User: The target is the ATP synthase F1 complex delta/epsilon subunit N-terminal domain-containing protein from Eubacteriales.

Target sequence: MAAYDLVVATPDGELFNGKAQMLTVRGVSGDLAIMALHAPFVTSVKKGECKIIAEDGSVIKAVTDGGLLTVSNDKTVYLTSSFEKVE

Starting minibinder: HKSPQQIENERKAREIIAKKKKMLAKEKDPGLAEAIREQIKLIRIFLKKGKVTDSPLKLFQIQFRALVAAQ

The predicted pose of the binder on its target:
Amino acid sequence: MAAYDLVVATPDGELFNGKAQMLTVRGVSGDLAIMALHAPFVTSVKKGECKIIAEDGSVIKAVTDGGLLTVSNDKTVYLTSSFEKVE
Amino acid sequence: HKSPQQIENERKAREIIAKKKKMLAKEKDPGLAEAIREQIKLIRIFLKKGKVTDSPLKLFQIQFRALVAAQ
Repeated sequence: MAAYDLVVATPDGELFNGKAQMLTVRGVSGDLAIMALHAPFVTSVKKGECKIIAEDGSVIKAVTDGGLLTVSNDKTVYLTSSFEKVE
Repeated sequence: HKSPQQIENERKAREIIAKKKKMLAKEKDPGLAEAIREQIKLIRIFLKKGKVTDSPLKLFQIQFRALVAAQ
């Protein structure tokens, strides 16, 4: 599956910085999934579950306090004020 | 004690905030206005925690460029 550059970060550290297949966050109107080749896009994110499928297929789940997601040709960046990784 | 690099990074982050406040004053799309407000809030949280290092500053700049392109 195609992958893209993703950073998910807080002031306390980076949850993820690498290649990802998918990022799922709680958008304004419901769950939002970002995959490779998504058109440029900017949105706020609500507090809720965050799921990352890394390039190798491994899954990272966290609860994040919402923030700002930007998808661009360069990098996808999700900045949030806190995250709590779950198993 | 802040290093010269930390002082400069914080100055650059505050400059981004000032530019975003100008964008916000002119923005008519409620969705983009909310995104601009959210970025200002996040940068301020990093500033308050003393966490505007080189890597976060690059991320602020990437997100700023994405917001500019969305206008």

Expert: Every structure here, and every verdict on binding, comes from computation rather than measurement.

User: What does p.Phe60Tyr do? Phe60, on the binder's third helix, rests against the target's Leu79.

Expert: It brings a large predicted loss, leaving no reliable model of the complex. Tyrosine adds only a hydroxyl, so this nonpolar spot may have little room for one, or no partner to offset burying it.

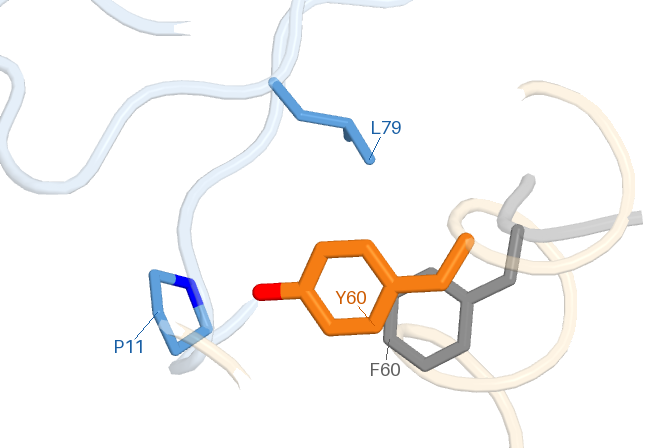
The p.Phe60Tyr edit near target Pro11 and Leu79, with the old side chain gray, the new one orange and target residues blue. Only one of the repeated predictions is pictured each time, with dashes for its possible hydrogen bonds; the text goes by what most predictions agree on, which may be fewer bonds.

User: How about p.Leu42Asn with p.Phe60Val? Leu42, on the second helix, covers target Gly67, Leu68, Leu79 and Thr80, and Phe60 also meets Leu79.

Expert: The modelled interaction gets far weaker, and the binder's placement becomes uncertain. A polar amide and a short valine probably both cover Leu79 poorly, though their effects cannot be separated.

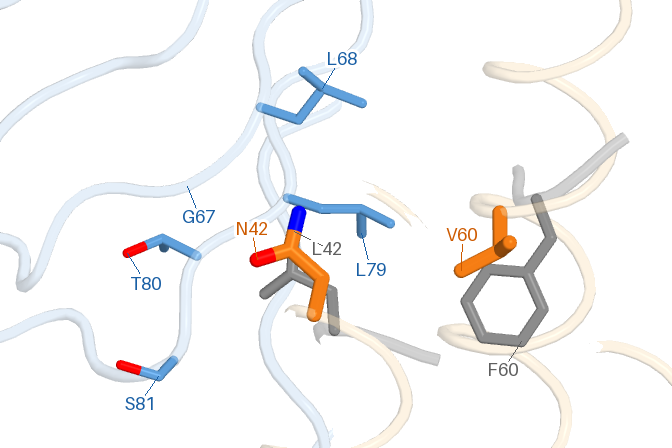
The p.Leu42Asn and p.Phe60Val edits with target Gly67, Leu68, Leu79, Thr80 and Ser81.

User: And p.Ile62Ala? This third-helix isoleucine only grazes target Asp74, Lys75 and Val77.

Expert: That is predicted to be severely damaging, with no dependable binding mode. Such light contacts hardly explain it. The isoleucine's bulk may support the binder's own fold or shield the edge of the interface.

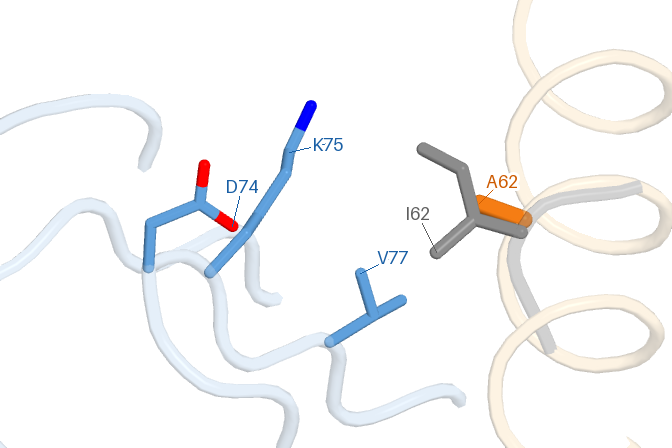
The p.Ile62Ala edit beside target Asp74, Lys75 and Val77.

User: Take p.Glu34Asn, p.Phe46Ile and p.Gln63Asn. On the second helix, Glu34 brushes target Ser44, and Phe46 lies on Thr10 and Pro11. On the third, Gln63 hydrogen-bonds to the target backbone at Leu68 and Val77, while pressing against those residues, Thr70 and Leu79.

Expert: This mutant underperforms badly in silico and cannot be placed with confidence. Asparagine may be too short for Gln63's hydrogen bonds, and isoleucine lacks a flat ring to lay against proline. No single edit can be blamed.

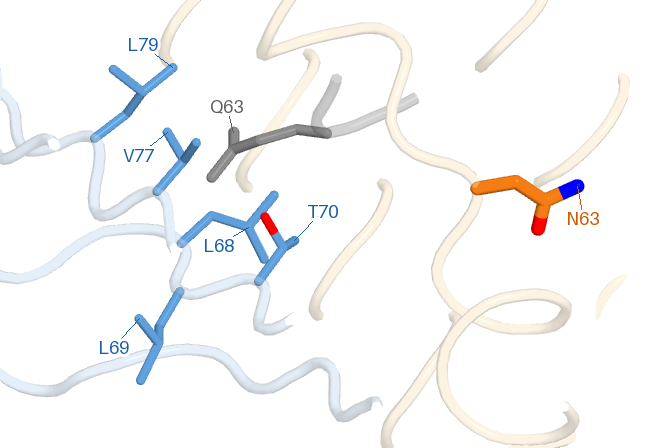
The p.Gln63Asn edit, superimposed on the parent's pose, with target Leu68, Leu69, Thr70, Val77 and Leu79.

User: What about p.Lys49Ile and p.Lys51Phe? Lys49, on the second helix, and Lys51, in the following loop, both touch target Pro11. Lys49 also forms a salt bridge with target Asp12.

Expert: Together they are predicted to diminish binding sharply, and no trustworthy pose emerges. A lysine can lay its carbon chain against proline while keeping a charged tip. Purely hydrophobic replacements give up the pairing with Asp12, which may be part of the cost.

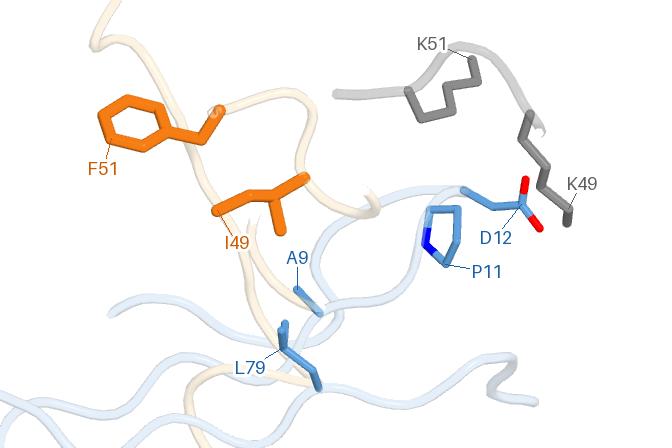
The p.Lys49Ile and p.Lys51Phe edits, overlaid on the parent's pose, near target Ala9, Pro11, Asp12 and Leu79.

User: How does p.Leu67Ile fare? The binder's Leu67, late in the third helix, sits against target Val42.

Expert: It gives a predicted gain, and this mutant becomes the parent sequence. Ile67 touches the same valine, so the contacts offer no clear explanation. Its different branching may fit subtly better.

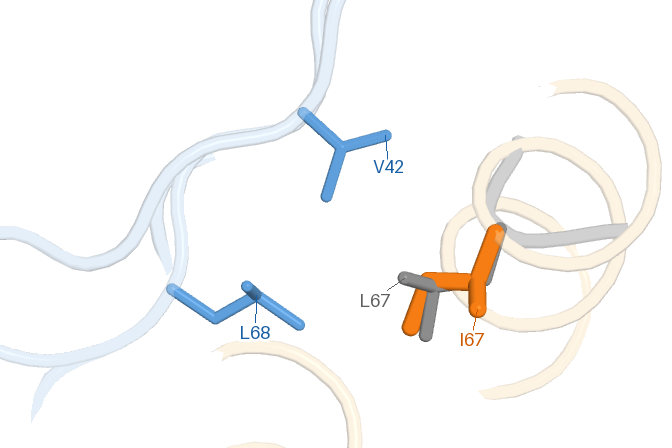
The p.Leu67Ile edit next to target Val42 and Leu68.

User: Suppose we make p.Phe46Tyr and p.Gln63Phe. Phe46 covers target Thr10 and Pro11, and Gln63 bonds to the target backbone.

Expert: The predicted loss is large, with no credible arrangement of the two chains. Phenylalanine cannot replace the amide's hydrogen bonds and may crowd the site. The added hydroxyl at binder position 46 could also contribute.

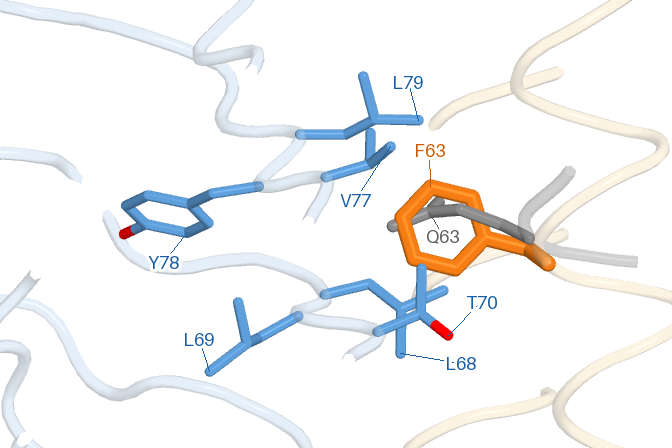
The p.Gln63Phe edit among target Leu68, Leu69, Thr70, Val77, Tyr78 and Leu79.

User: Consider p.Gln39Asn, p.Leu59Ile and p.Phe60Leu. Gln39, on the second helix, contacts target Leu68. Leu59, on the third, nestles among target Val7, Val77 and Leu79, and Phe60 meets Leu79.

Expert: The modelled interaction gets weaker. Asn39 still reaches Leu68, but Ile59 keeps only Val7 and Val77, and Leu60 scarcely reaches Leu79. The second helix also trades contacts, loosening at target Gly67 while gaining at Pro11, Ser44 and Ser81. Thinner coverage of Leu79 is a plausible cause.

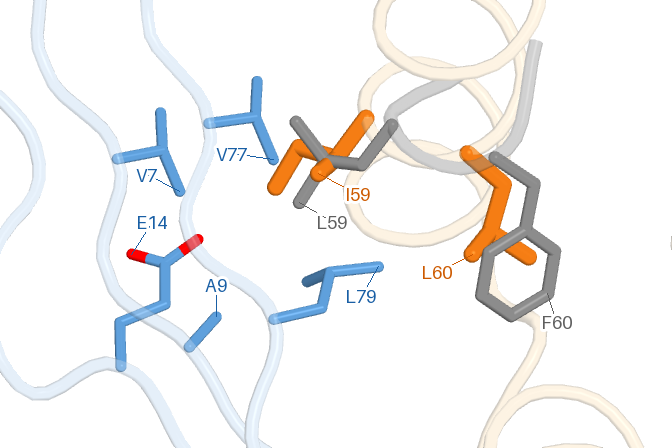
The p.Leu59Ile and p.Phe60Leu edits with target Val7, Ala9, Glu14, Val77 and Leu79.

User: What happens with p.Ala35Asp, p.Phe46Leu and p.Ala70Asp? Both alanines, on the second and third helices respectively, skim target Val42, and Ala35 also skims Leu68. Phe46 lies on target Thr10 and Pro11.

Expert: The combination is predicted to be highly damaging, and the pose is unresolved. It likely puts two negative charges beside a hydrophobic patch while taking the ring off Pro11. Either could hurt.

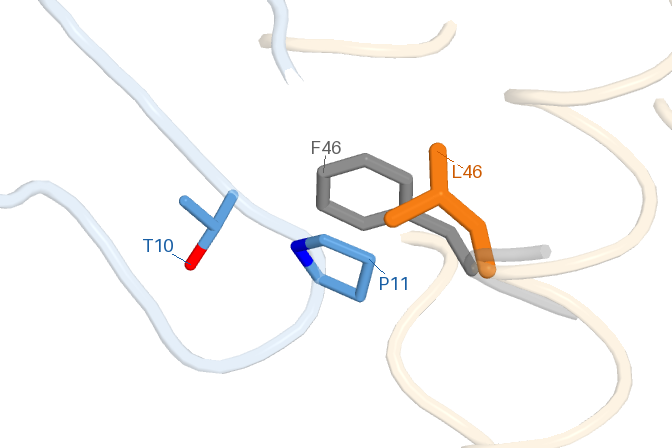
The p.Phe46Leu edit beside target Thr10 and Pro11.

User: And p.Ala35Val, p.Phe60Met and p.Ala66Gly? Ala35 lightly touches target Val42 and Leu68, Phe60 meets Leu79, and third-helix Ala66 rests on Thr70.

Expert: In silico, this mutant underperforms by a wide margin. Val35 settles against Val42, but neither Met60 nor Gly66 holds a lasting contact with the target. Those losses probably outweigh the added packing, and glycine may also loosen the helix.

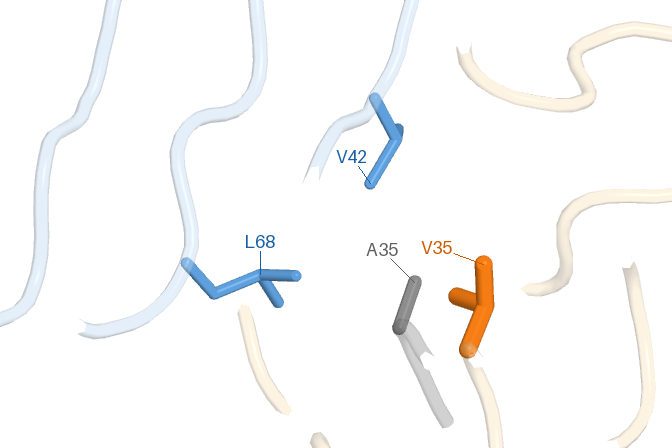
The p.Ala35Val edit near target Val42 and Leu68.

User: What of p.Lys51Phe, p.Leu59Trp and p.Gln63Leu? Lys51 touches target Pro11, Leu59 sits among Val7, Val77 and Leu79, and Gln63 bonds to the target backbone.

Expert: They are predicted to diminish binding greatly, leaving no convincing complex. Tryptophan may be too big for leucine's niche, and leucine has no side-chain groups for Gln63's hydrogen bonds. The individual costs are unknown.

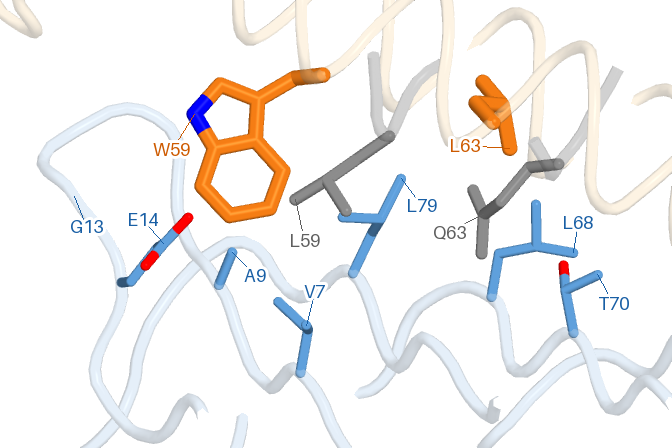
The p.Gln63Leu and p.Leu59Trp edits with target Val7, Ala9, Gly13, Glu14, Leu68, Thr70 and Leu79.

User: Does p.Pro56Ala matter? Pro56, early in the third helix, has no consistent contact with the target.

Expert: It is predicted to be tolerated, with essentially no change, so the parent sequence stays. Ala56 is likewise off the interface, which probably explains this, although binder Ile62 eases away from target Val77.

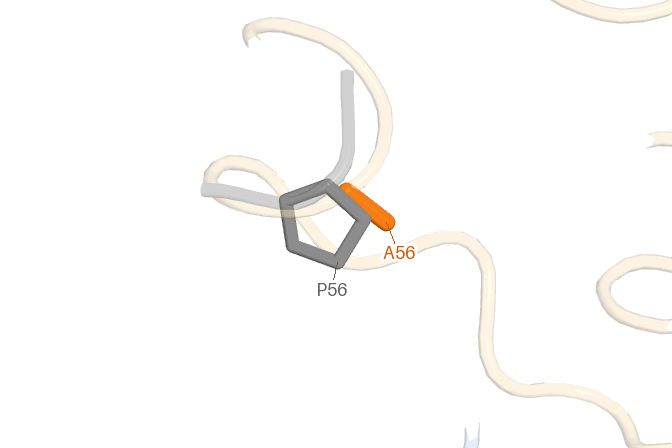
The p.Pro56Ala edit, with no target residue near enough to draw.

User: How about p.Ile17Val, p.Gln39Leu and p.Lys41Arg? Gln39 contacts target Leu68, while first-helix Ile17 and second-helix Lys41 make no regular contact.

Expert: This set is predicted to boost binding, and all three edits enter the parent sequence. Leu39 lies against target Leu68, Arg41 brushes Gly66, Gly67 and Ser81, and Val17 stays clear. Binder Ile67 loosens from target Val42. Pairing leucine with leucine is an appealing explanation, but no mutant isolates it.

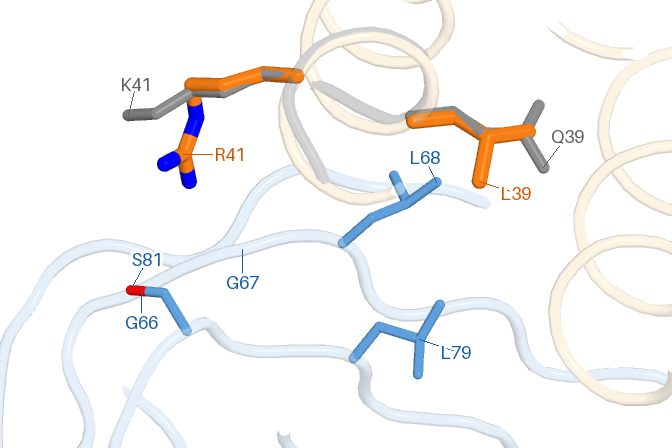
The p.Gln39Leu and p.Lys41Arg edits with target Gly66, Gly67, Leu68, Leu79 and Ser81.

User: What do p.Lys20Leu and p.Glu38Asp do? Lys20, on the first helix, is off the interface. Glu38, on the second, only grazes target Ser44, Gly67 and Leu68 in this parent.

Expert: The modelled interaction gets stronger, and both are carried forward. Asp38 hydrogen-bonds to target Ser44, perhaps because the shorter side chain positions its carboxylate better. Binder Phe46 gains contact with target Leu79, while Leu42 leaves Leu68. Leu20 makes no steady target contact, but could help indirectly.

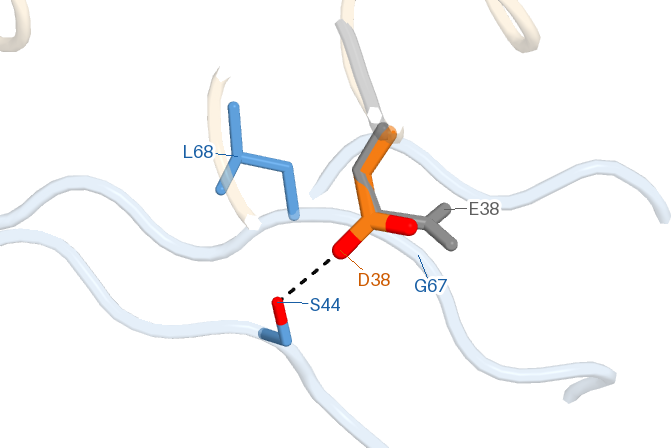
The p.Glu38Asp edit near target Ser44, Gly67 and Leu68.

User: Take p.Leu39Val, p.Arg41Lys and p.Phe46Asn. Leu39 meets target Leu68, Arg41 skims Gly67, and Phe46 now spans Thr10, Pro11 and Leu79.

Expert: A large predicted loss follows, without a well-defined pose. Asparagine seems a poor substitute for a broad nonpolar ring, and valine may fall short of Leu68. Every mutant replacing Phe46 fares badly, though each carries other edits too.

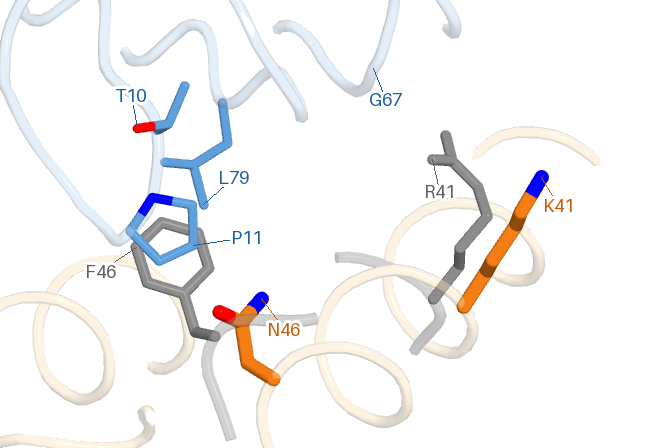
The p.Phe46Asn and p.Arg41Lys edits with target Thr10, Pro11, Gly67 and Leu79.

User: And p.Arg41Gly with p.Gln63Ile? Arg41 skims target Gly67. Gln63 bonds to the backbone of target Leu68 and Val77, and here to Thr70 as well.

Expert: The pair underperforms in silico. Ile63 packs against target Leu68, Thr70, Val77 and Leu79 just as glutamine does, but the hydrogen bonds vanish, suggesting that filling the space is not enough. Gly41 loses touch with the target and may destabilize its helix. Elsewhere, binder Ile67 regains Val42 and Ile62 slips off Val77.

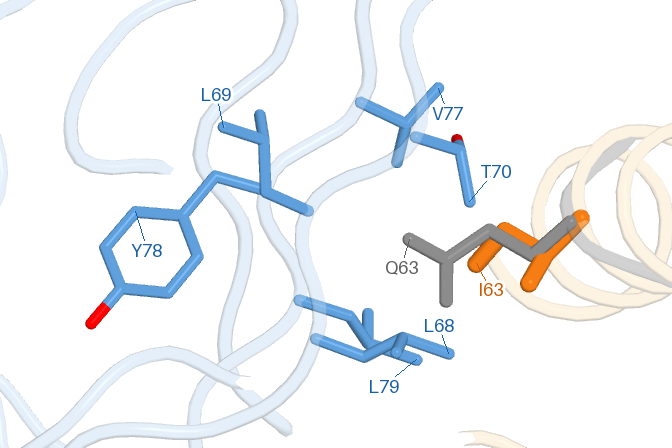
The p.Gln63Ile edit among target Leu68, Leu69, Thr70, Val77, Tyr78 and Leu79.

User: What about the reversions p.Val17Ile and p.Ile67Leu? Val17 is off the interface, and Ile67 now only brushes target Val42 and Leu68.

Expert: The predicted effect is neutral, so the parent sequence is kept. Binder Leu67 and Ala70 both rest on target Val42, with no net benefit, and Ile17 stays clear. Isoleucine's earlier advantage at position 67 may depend on the surrounding sequence.

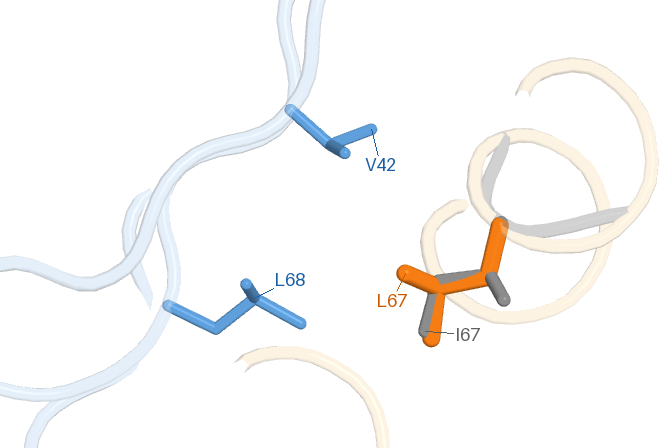
The p.Ile67Leu edit beside target Val42 and Leu68.

User: Which design comes out best overall?

Expert: The one carrying p.Ile17Val, p.Lys20Leu, p.Glu38Asp, p.Gln39Leu, p.Lys41Arg and p.Leu67Ile. It shows a large predicted gain over the start, with a confidently modelled interface.

Its sequence: HKSPQQIENERKAREIVAKLKKMLAKEKDPGLAEAIRDLIRLIRIFLKKGKVTDSPLKLFQIQFRAIVAAQ

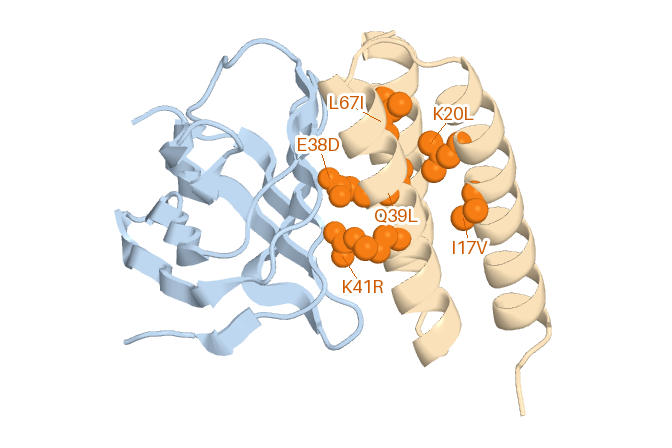
The whole final complex, with the target pale blue, the binder pale orange and side chains that differ from the start as orange spheres.

User: So what does this target want from a binder?

Expert: The predictions favor two helices covering the nonpolar strand surface around target Leu68, Val77 and Leu79 with closely fitted side chains. On the binder, that means leucines at 39, 42 and 59, phenylalanines at 46 and 60, isoleucine at 62, and alanine at 66 against target Thr70. Position 67 accepts isoleucine or leucine.

They also favor precisely placed polar groups. Binder Gln63 supplies an amide long enough to reach the target backbone. Around the edge, binder Asp38 pairs with target Ser44, Lys49 with Asp12, and Ser55 with Glu14, while Lys51 leans on Pro11.

The predictions most directly argue against a hydroxyl on Phe60 or trimming Ile62 to alanine. Combined edits also caution against replacing Phe46 or Gln63, reshaping Leu59, making the two lysines hydrophobic, putting glycine in the helices, or placing acids beside target Val42. The gains come from changes around the central contacts that leave those residues in place.